Researcher: The binder covers a loop, its flanking strands and neighbouring loops on a CENP-V/GFA domain-containing protein from Eurotiomycetes.

The target is: MDTVKGSCLCSAITFSVQGAPENVMQCFCTHCAKNAGAPYQYVAKFKTEQVQVSDPQDARKTYVLNDTMSGSDKHKVFCGVCGCTLWTIPMRHGGTHYVVRTALIDNG

The starting antibody Fv is: VH: EVQLQQSGPELVKPGASVKMSCKASGYTFTDHNIHWNKQSHGKSLEWIGYIDPGQGDTGYNHKFKGKATLTVDKSSSTAYMDVRTLTSEDSAVYYCGRSDIGGRSYWGQGTTLTVSS VL: DVLMTQTPLSLPVSLGDQASISCRSSQTIPQSKANHGFEWYLQKPGQSPKLLIYKLSNRASGVPDRFSGSGSGTDFTLKISRVEAEDLGVYYCFQLFQVPLTFGGGTKLEIK

This is the structural model for those sequences.
């Protein structure tokens, strides 16, 4: 199994990912642009079971986005220590995927 | 008021297992990690691990992997620690704790475990 | 693992003295990690540990301003400007930026 690792900026939250993403894309939506401070962001879509999270400081925070193009809520997960956005969780299917910002993946 | 109420003292024989509890009240149980720490008599504290009751994540100190198992029961807002294959070296006070990045820290009163033949 | 070595093991003082407790890490800690992942606790006899300092230098709620924490690299210090009777007990440093999380060995603050 191929495993890659990533973290937020301060490393209070780390994660590992097993296997390939279902999808990799450029996202130009307003939420991604504002979160990145840039016109778009590269994101990779993983099933939740592909991602193992380590957060002993309990640093994860969630901001609910309910003004989405799909009409379903989207949960923005970010670090409460450094503010770094880690992923969003689309709730269309009950939160089965993490849409991870690829810049957080080591060597990615 | 946030409270962590731990189960009472245990006196057990070597080779047995023990399961101790930590009942949380005064907050939403699934919103915060529970940590477990060990303090042998006259010694410093050792971190055992944590469990996230909401997401199910755990992290263990490698010294306690296979020795301690952390679980939760969401319906009763209770965290559990199971310690197996007990020896006299497992005799200690065990604390559960909840903290967050804002400097709020809550500890249970401790559970005293005595392993004696 | 990051080992935290506290000195002294015992610190006898008179009331009103300044006290300084040292905690040395086995590895250099980047300041960005120390700034959020370093704490001090006080454990009084028969009690659970209580948080004094979080994020290296922030006092927890209700902690008097005579307590201050600082440090960088491998060297971290808790200072008490004027020791009072309620300050007596065992002090622990604690790092929580890297698994396994580790405590120092403790420093007992006691009356001469």
């Amino acid at each position: 199994m191929d495993t890659v690792k990533g973290s937020c900026l301060c490393s209070a939250i780390t994660f590992s990912v097993q296997g390939a993403p279902e999808n990799v894309m450029q996202c130009f939506c307003t939420h991604c642009a504002k979160n990145a401070g840039a016109p778009y962001q590269y994101v990779a879509k993983f099933k939740t079971e592909q991602v193992q999270v380590s957060d002993p400081q309990d640093a994860r925070k969630t901001y609910v986005l309910n003004d989405t193009m799909s009409g379903s809520d989207k949960h923005k997960v970010f670090c409460g220590v450094c503010g770094c956005t880690l992923w969003t969780i689309p709730m269309r299917h009950g939160g089965t995927h993490y849409v991870v910002r690829t810049a957080l993946i080591d060597n990615g | 008021e946030v409270q962590l109420q731990q189960s009472g003292p245990e006196l057990v024989k070597p080779g047995a297992s023990v399961k101790m509890s930590c009942k949380a009240s005064g907050y939403t149980f699934t919103d915060h990690n529970i940590h477990w720490n060990k303090q042998s008599h006259g010694k410093s504290l050792e971190w055992i691990g944590y469990i996230d009751p909401g997401q199910g994540d755990t992290g263990y100190n490698h010294k306690f992997k296979g020795k301690a198992t952390l679980t939760v029961d969401k319906s009763s807002s209770t965290a559990y620690m199971d310690v197996r294959t007990l020896t006299s070296e497992d005799s200690a006070v065990y604390y559960c704790g909840r903290s967050d990045i804002g400097g709020r820290s809550y500890w249970g009163q401790g559970t005293t475990l005595t392993v004696s033949s | 693992d990051v080992l935290m070595t506290q000195t002294p093991l015992s610190l006898p003082v008179s009331l009103g003295d300044q006290a300084s407790i040292s905690c040395r890490s086995s590895q250099t800690i980047p300041q960005s990690k120390a700034n959020h992942g370093f704490e001090w606790y006080l454990q009084k006899p028969g009690q659970s540990p209580k948080l004094l300092i979080y994020k290296l230098s922030n006092r927890a709620s209700g902690v008097p301003d005579r307590f201050s924490g600082s440090g960088s690299g491998t060297d971290f210090t808790l200072k008490i400007s004027r020791v009072e009777a309620e300050d007596l007990g065992v002090y622990y440093c604690f790092q929580l930026f890297q698994v396994p999380l580790t405590f120092g060995g403790g420093t007992k603050l006691e009356i001469k």

How do they meet?

Modeller: All structures and outcomes here are computed predictions about the interface, not measurements. Numbering is sequential within each chain, and residues without VH or VL belong to the target. VH N33, VH H35 and VH Y50 hydrogen-bond to the loop's backbone at D55 and P56. VH H32 engages D58, while VH I101, VL H36 and VL L96 surround Q57.

Researcher: What does VH Q55R + VL V99E do?

Modeller: It is predicted to boost binding and becomes the current lead. In CDR-L3, glutamate turns a marginal valine contact into a hydrogen bond with S54. In CDR-H2, where glutamine grazed R60, arginine lies against it despite their like charges. The new bond may outweigh that repulsion, but neither replacement is tested alone.

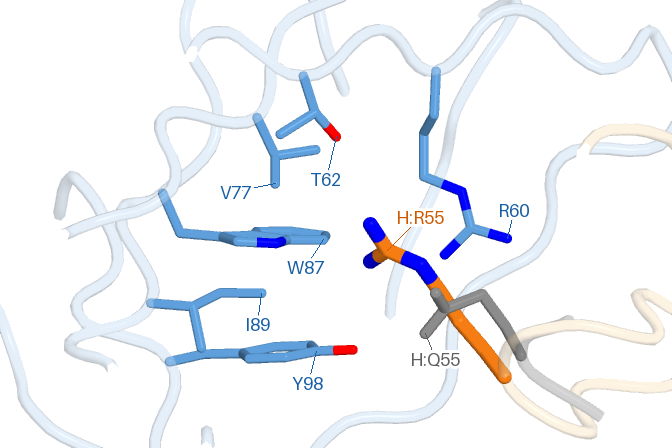
VH Q55R, old side chain gray and new orange, with target residues including R60 and Y98 in blue. Only one of the repeated predictions is pictured each time, with dashes for its possible hydrogen bonds; only those that persist from model to model count as bonds in the text.

Researcher: And VH S99R, in CDR-H3?

Modeller: The modelled interaction gets stronger, so it is kept. Serine only brushes D58, whereas the longer arginine donates a hydrogen bond to the Q57 backbone. VH N33 also regains a backbone bond to D58 lost in the previous mutant.

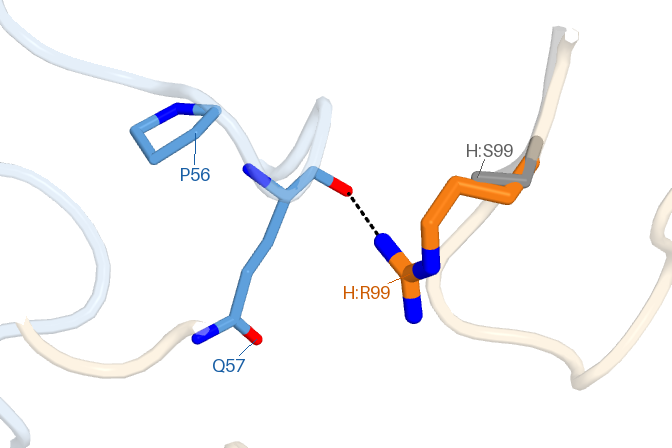
VH S99R beside target P56 and Q57.

Researcher: What about VL L96I, in CDR-L3?

Modeller: It ranks worse, and leucine stays. Isoleucine preserves the Q57 contacts and adds P56, but VL H36 loses its hold on C10. Branching nearer the backbone may disturb neighbouring packing.

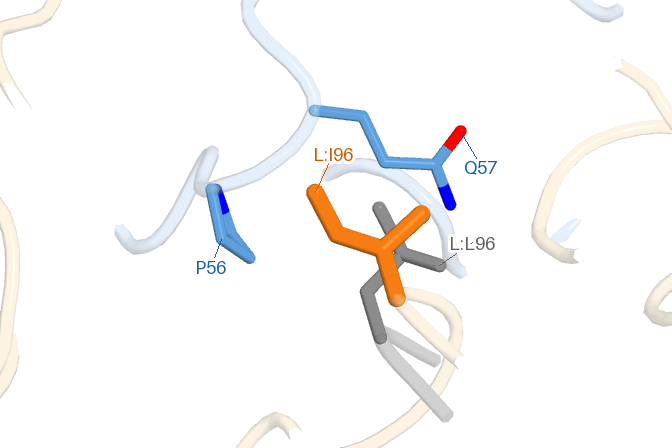
VL L96I beside target P56 and Q57.

Researcher: VH P53A, in CDR-H2?

Modeller: It is predicted to be neutral and is not adopted. Neither residue makes lasting contact with the target.

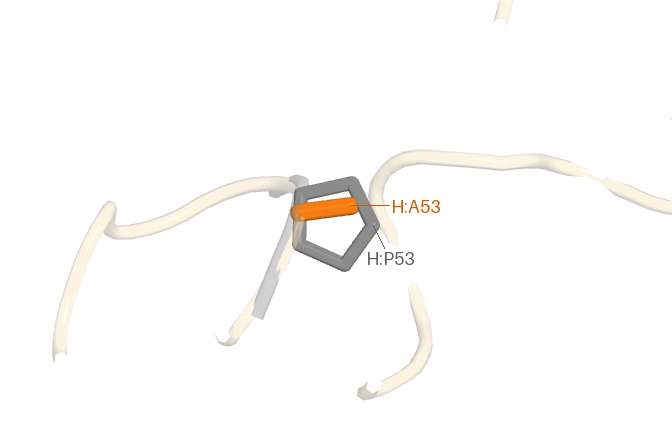
VH P53A, with no target residue near enough to draw.

Researcher: How about VH P53A + VH D57H + VH G102D + VL G37A?

Modeller: This is expected to help, and all four enter the current lead. Histidine trades aspartate's R60 salt bridge for packing against Q52 and V53 and a hydrogen bond to Y98. In CDR-H3, VH D102 pairs with positively charged K61, where glycine had no stable contact. VH R55 also leaves R60. The alanines make little or no contact, so the other replacements seem likelier contributors, though neither is isolated.

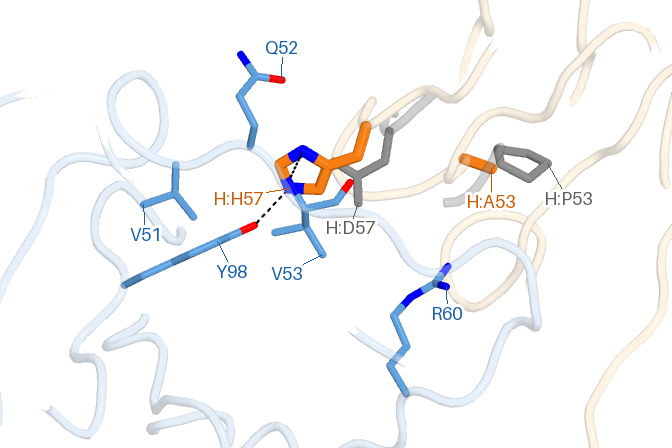
VH D57H + VH P53A with target Q52, V53, R60 and Y98.

Researcher: VH R99L + VH I101P + VH D102P + VL A37P?

Modeller: That ranks far worse and is dropped, with no reliable placement on the target. The replaced CDR-H3 residues supplied the Q57 backbone bond, packing across Q57, A59, G80 and V81, and the K61 salt bridge. Prolines might also distort the loops.

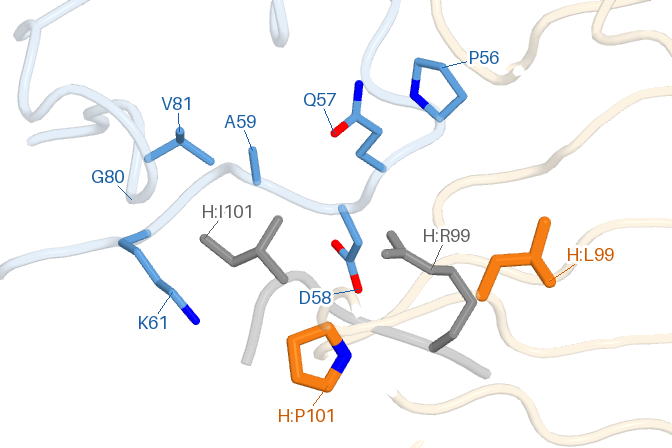
VH I101P + VH R99L with target Q57, A59, G80 and V81.

Researcher: And VH N33S + VH R55S + VH I101L + VL L101E?

Modeller: It is predicted to be highly deleterious and is discarded. The docking is too uncertain to assign new contacts. Serine may be too short to reproduce the bonds from VH N33 to D55 and R60, and glutamate puts charge where VL L101 covered nonpolar P56.

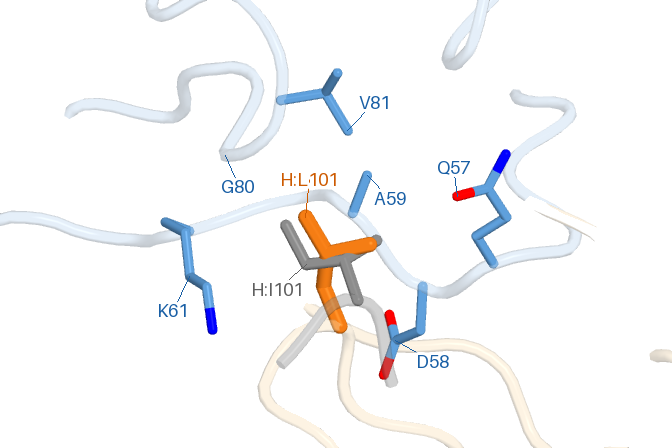
VH I101L with target Q57, A59, G80 and V81.

Researcher: What happens with VH H57D + VH R99S + VH D102Y + VL H36T?

Modeller: The modelled interaction gets much weaker, so the current lead stands. The two reversions surrender bonds to Y98 and the Q57 backbone. Tyrosine packs around A59, K61 and G80 but cannot form a salt bridge, and threonine loses histidine's V81 contact. New bonds to the V53 and A59 backbones apparently cannot compensate.

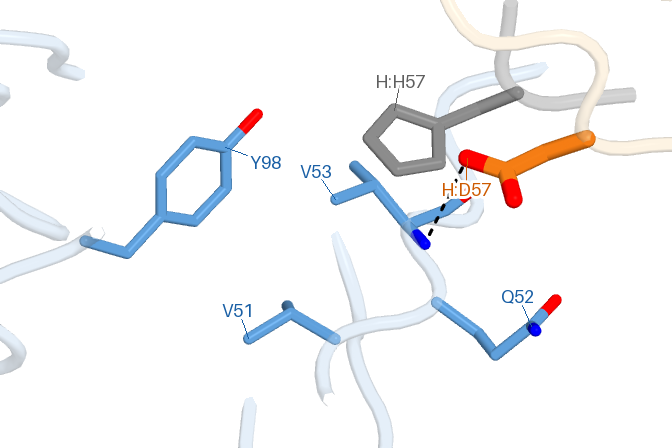
VH H57D with target V51, Q52, V53 and Y98.

Researcher: VL K33R, in CDR-L1?

Modeller: It ranks about level, and lysine stays. A hydrogen bond to the C10 backbone gives way to S11 packing and a bond to Q57, plausibly an even trade.

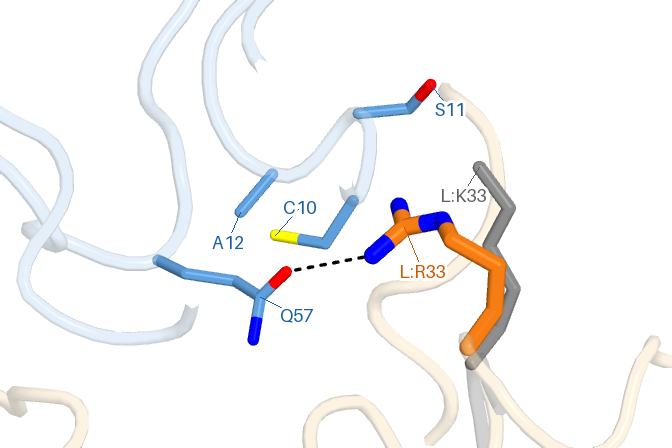
VL K33R with target C10, S11, A12 and Q57.

Researcher: What of VH R55L + VL H36N?

Modeller: Predicted binding is essentially unchanged, and neither is kept. Leucine rests on R60, giving up arginine's bonds to G95 and Y98, while asparagine only skims histidine's partners, Q57 and V81. The contacts do not explain why these losses cost so little.

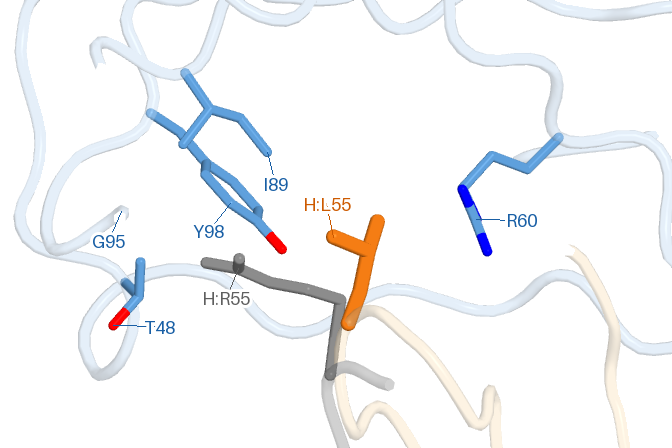
VH R55L with target R60, G95 and Y98.

Researcher: And VH R55W + VL L96H?

Modeller: This pair is expected to hurt and is set aside. Tryptophan exchanges the G95 and Y98 bonds for packing against R60, I89 and M91. Histidine touches Q57 as leucine did, but VH R99 loses its bond there. Since the previous mutant tolerates losing VH R55, tryptophan's bulk or disturbance around Q57 may be responsible.

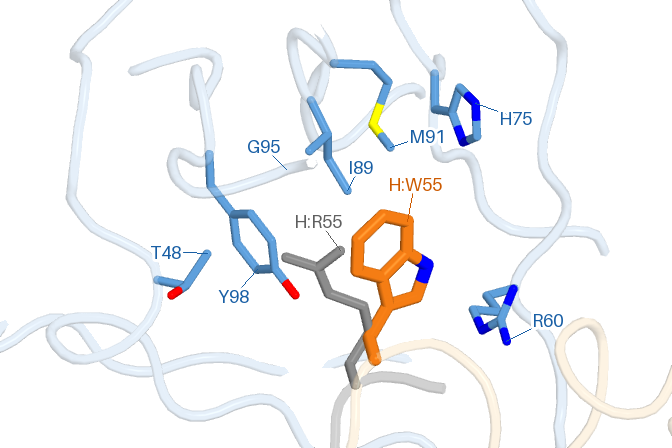
VH R55W with target R60, I89, M91 and Y98.

Researcher: VH D52Y, in CDR-H2?

Modeller: The prediction is neutral, so aspartate remains. Tyrosine still lies against R60 without the salt bridge, and VH R55 and VH H57 lose their Y98 bonds. Aromatic contact with arginine might compensate.

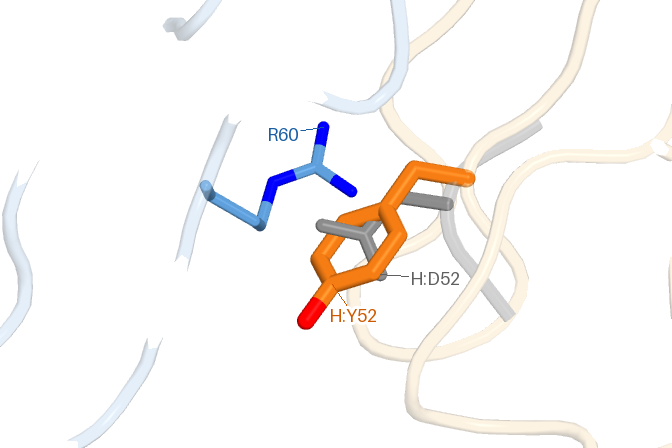
VH D52Y beside target R60.

Researcher: How does VL A37L + VL L96N fare?

Modeller: It is predicted to diminish binding sharply and is rejected. VL L37 presses on Q57, which alanine hardly reached, while VL N96 largely loses leucine's contact. Both VH R99 and VL H36 lose their bonds to Q57, suggesting that its pocket needs a particular shape.

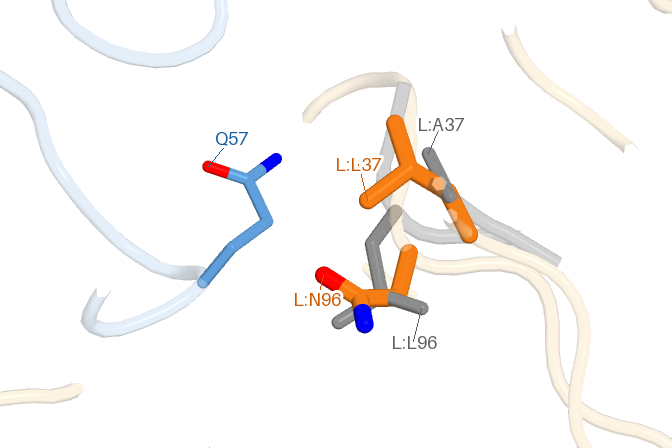
VL L96N + VL A37L around target Q57.

Researcher: VH H32N + VH I101H?

Modeller: This mutant ranks worse and is not retained. In CDR-H1, asparagine keeps the D58 hydrogen bond but loses the packing. VH H101 bonds to K61 but abandons isoleucine's patch on Q57, A59, G80 and V81, which probably prefers a nonpolar partner.

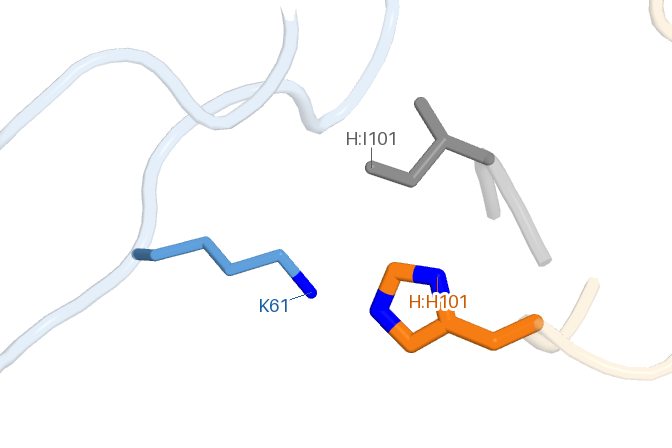
VH I101H near target K61, with the old binder laid onto the new pose.

Researcher: And VH Y50R, in CDR-H2?

Modeller: It is expected to hurt badly. Tyrosine bonds to the D55 backbone and covers D55 and P56, whereas arginine bonds to S54 instead. D58 also changes partners, losing VH H32. The flat ring seems to suit this spot better than a flexible positive charge, even beside acidic D55.

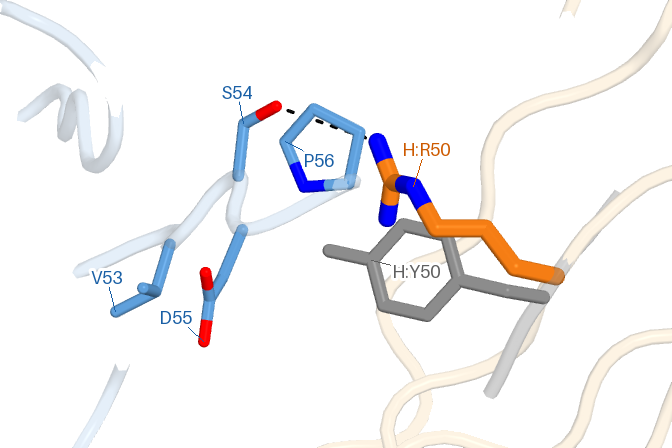
VH Y50R with target V53, S54, D55 and P56.

Researcher: Which design is best overall?

Modeller: The one carrying VH P53A + VH Q55R + VH D57H + VH S99R + VH G102D + VL G37A + VL V99E. It ranks far better than the start, with a confidently predicted interface.

Its sequence is: VH: EVQLQQSGPELVKPGASVKMSCKASGYTFTDHNIHWNKQSHGKSLEWIGYIDAGRGHTGYNHKFKGKATLTVDKSSSTAYMDVRTLTSEDSAVYYCGRRDIDGRSYWGQGTTLTVSS VL: DVLMTQTPLSLPVSLGDQASISCRSSQTIPQSKANHAFEWYLQKPGQSPKLLIYKLSNRASGVPDRFSGSGSGTDFTLKISRVEAEDLGVYYCFQLFQEPLTFGGGTKLEIK

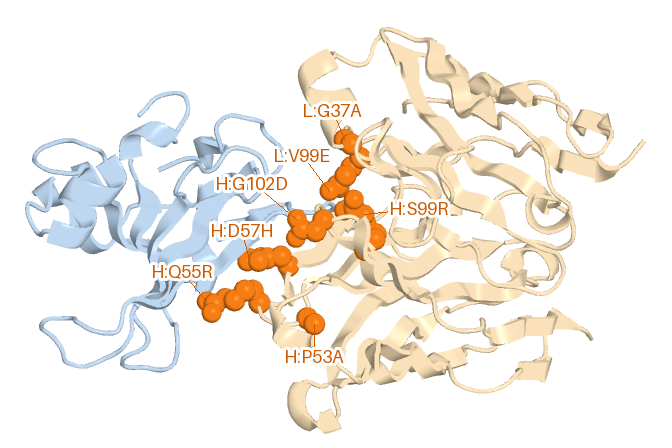
The final complex, target pale blue and binder pale orange, with side chains changed from the start as orange spheres.

Researcher: What does this target want from a binder?

Modeller: The predictions favor a close grip on D55 through D58: aromatic VH Y50 and nonpolar VL L101 against P56, with hydrogen bonds from VH H32, VH N33 and VH H35. Around Q57 they favor a long donor at VH R99 and aliphatic packing from VH I101 and VL L96. Acidic VH D102 facing K61, VL E99 accepting a bond from S54, and the VH H57 ring near Q52 and V53 are supported only in combinations. VH D52, VH R55 and VL K33 tolerate some change. The predictions argue against replacing VH Y50 with arginine, loading the loops with prolines, or reshaping the pocket around Q57.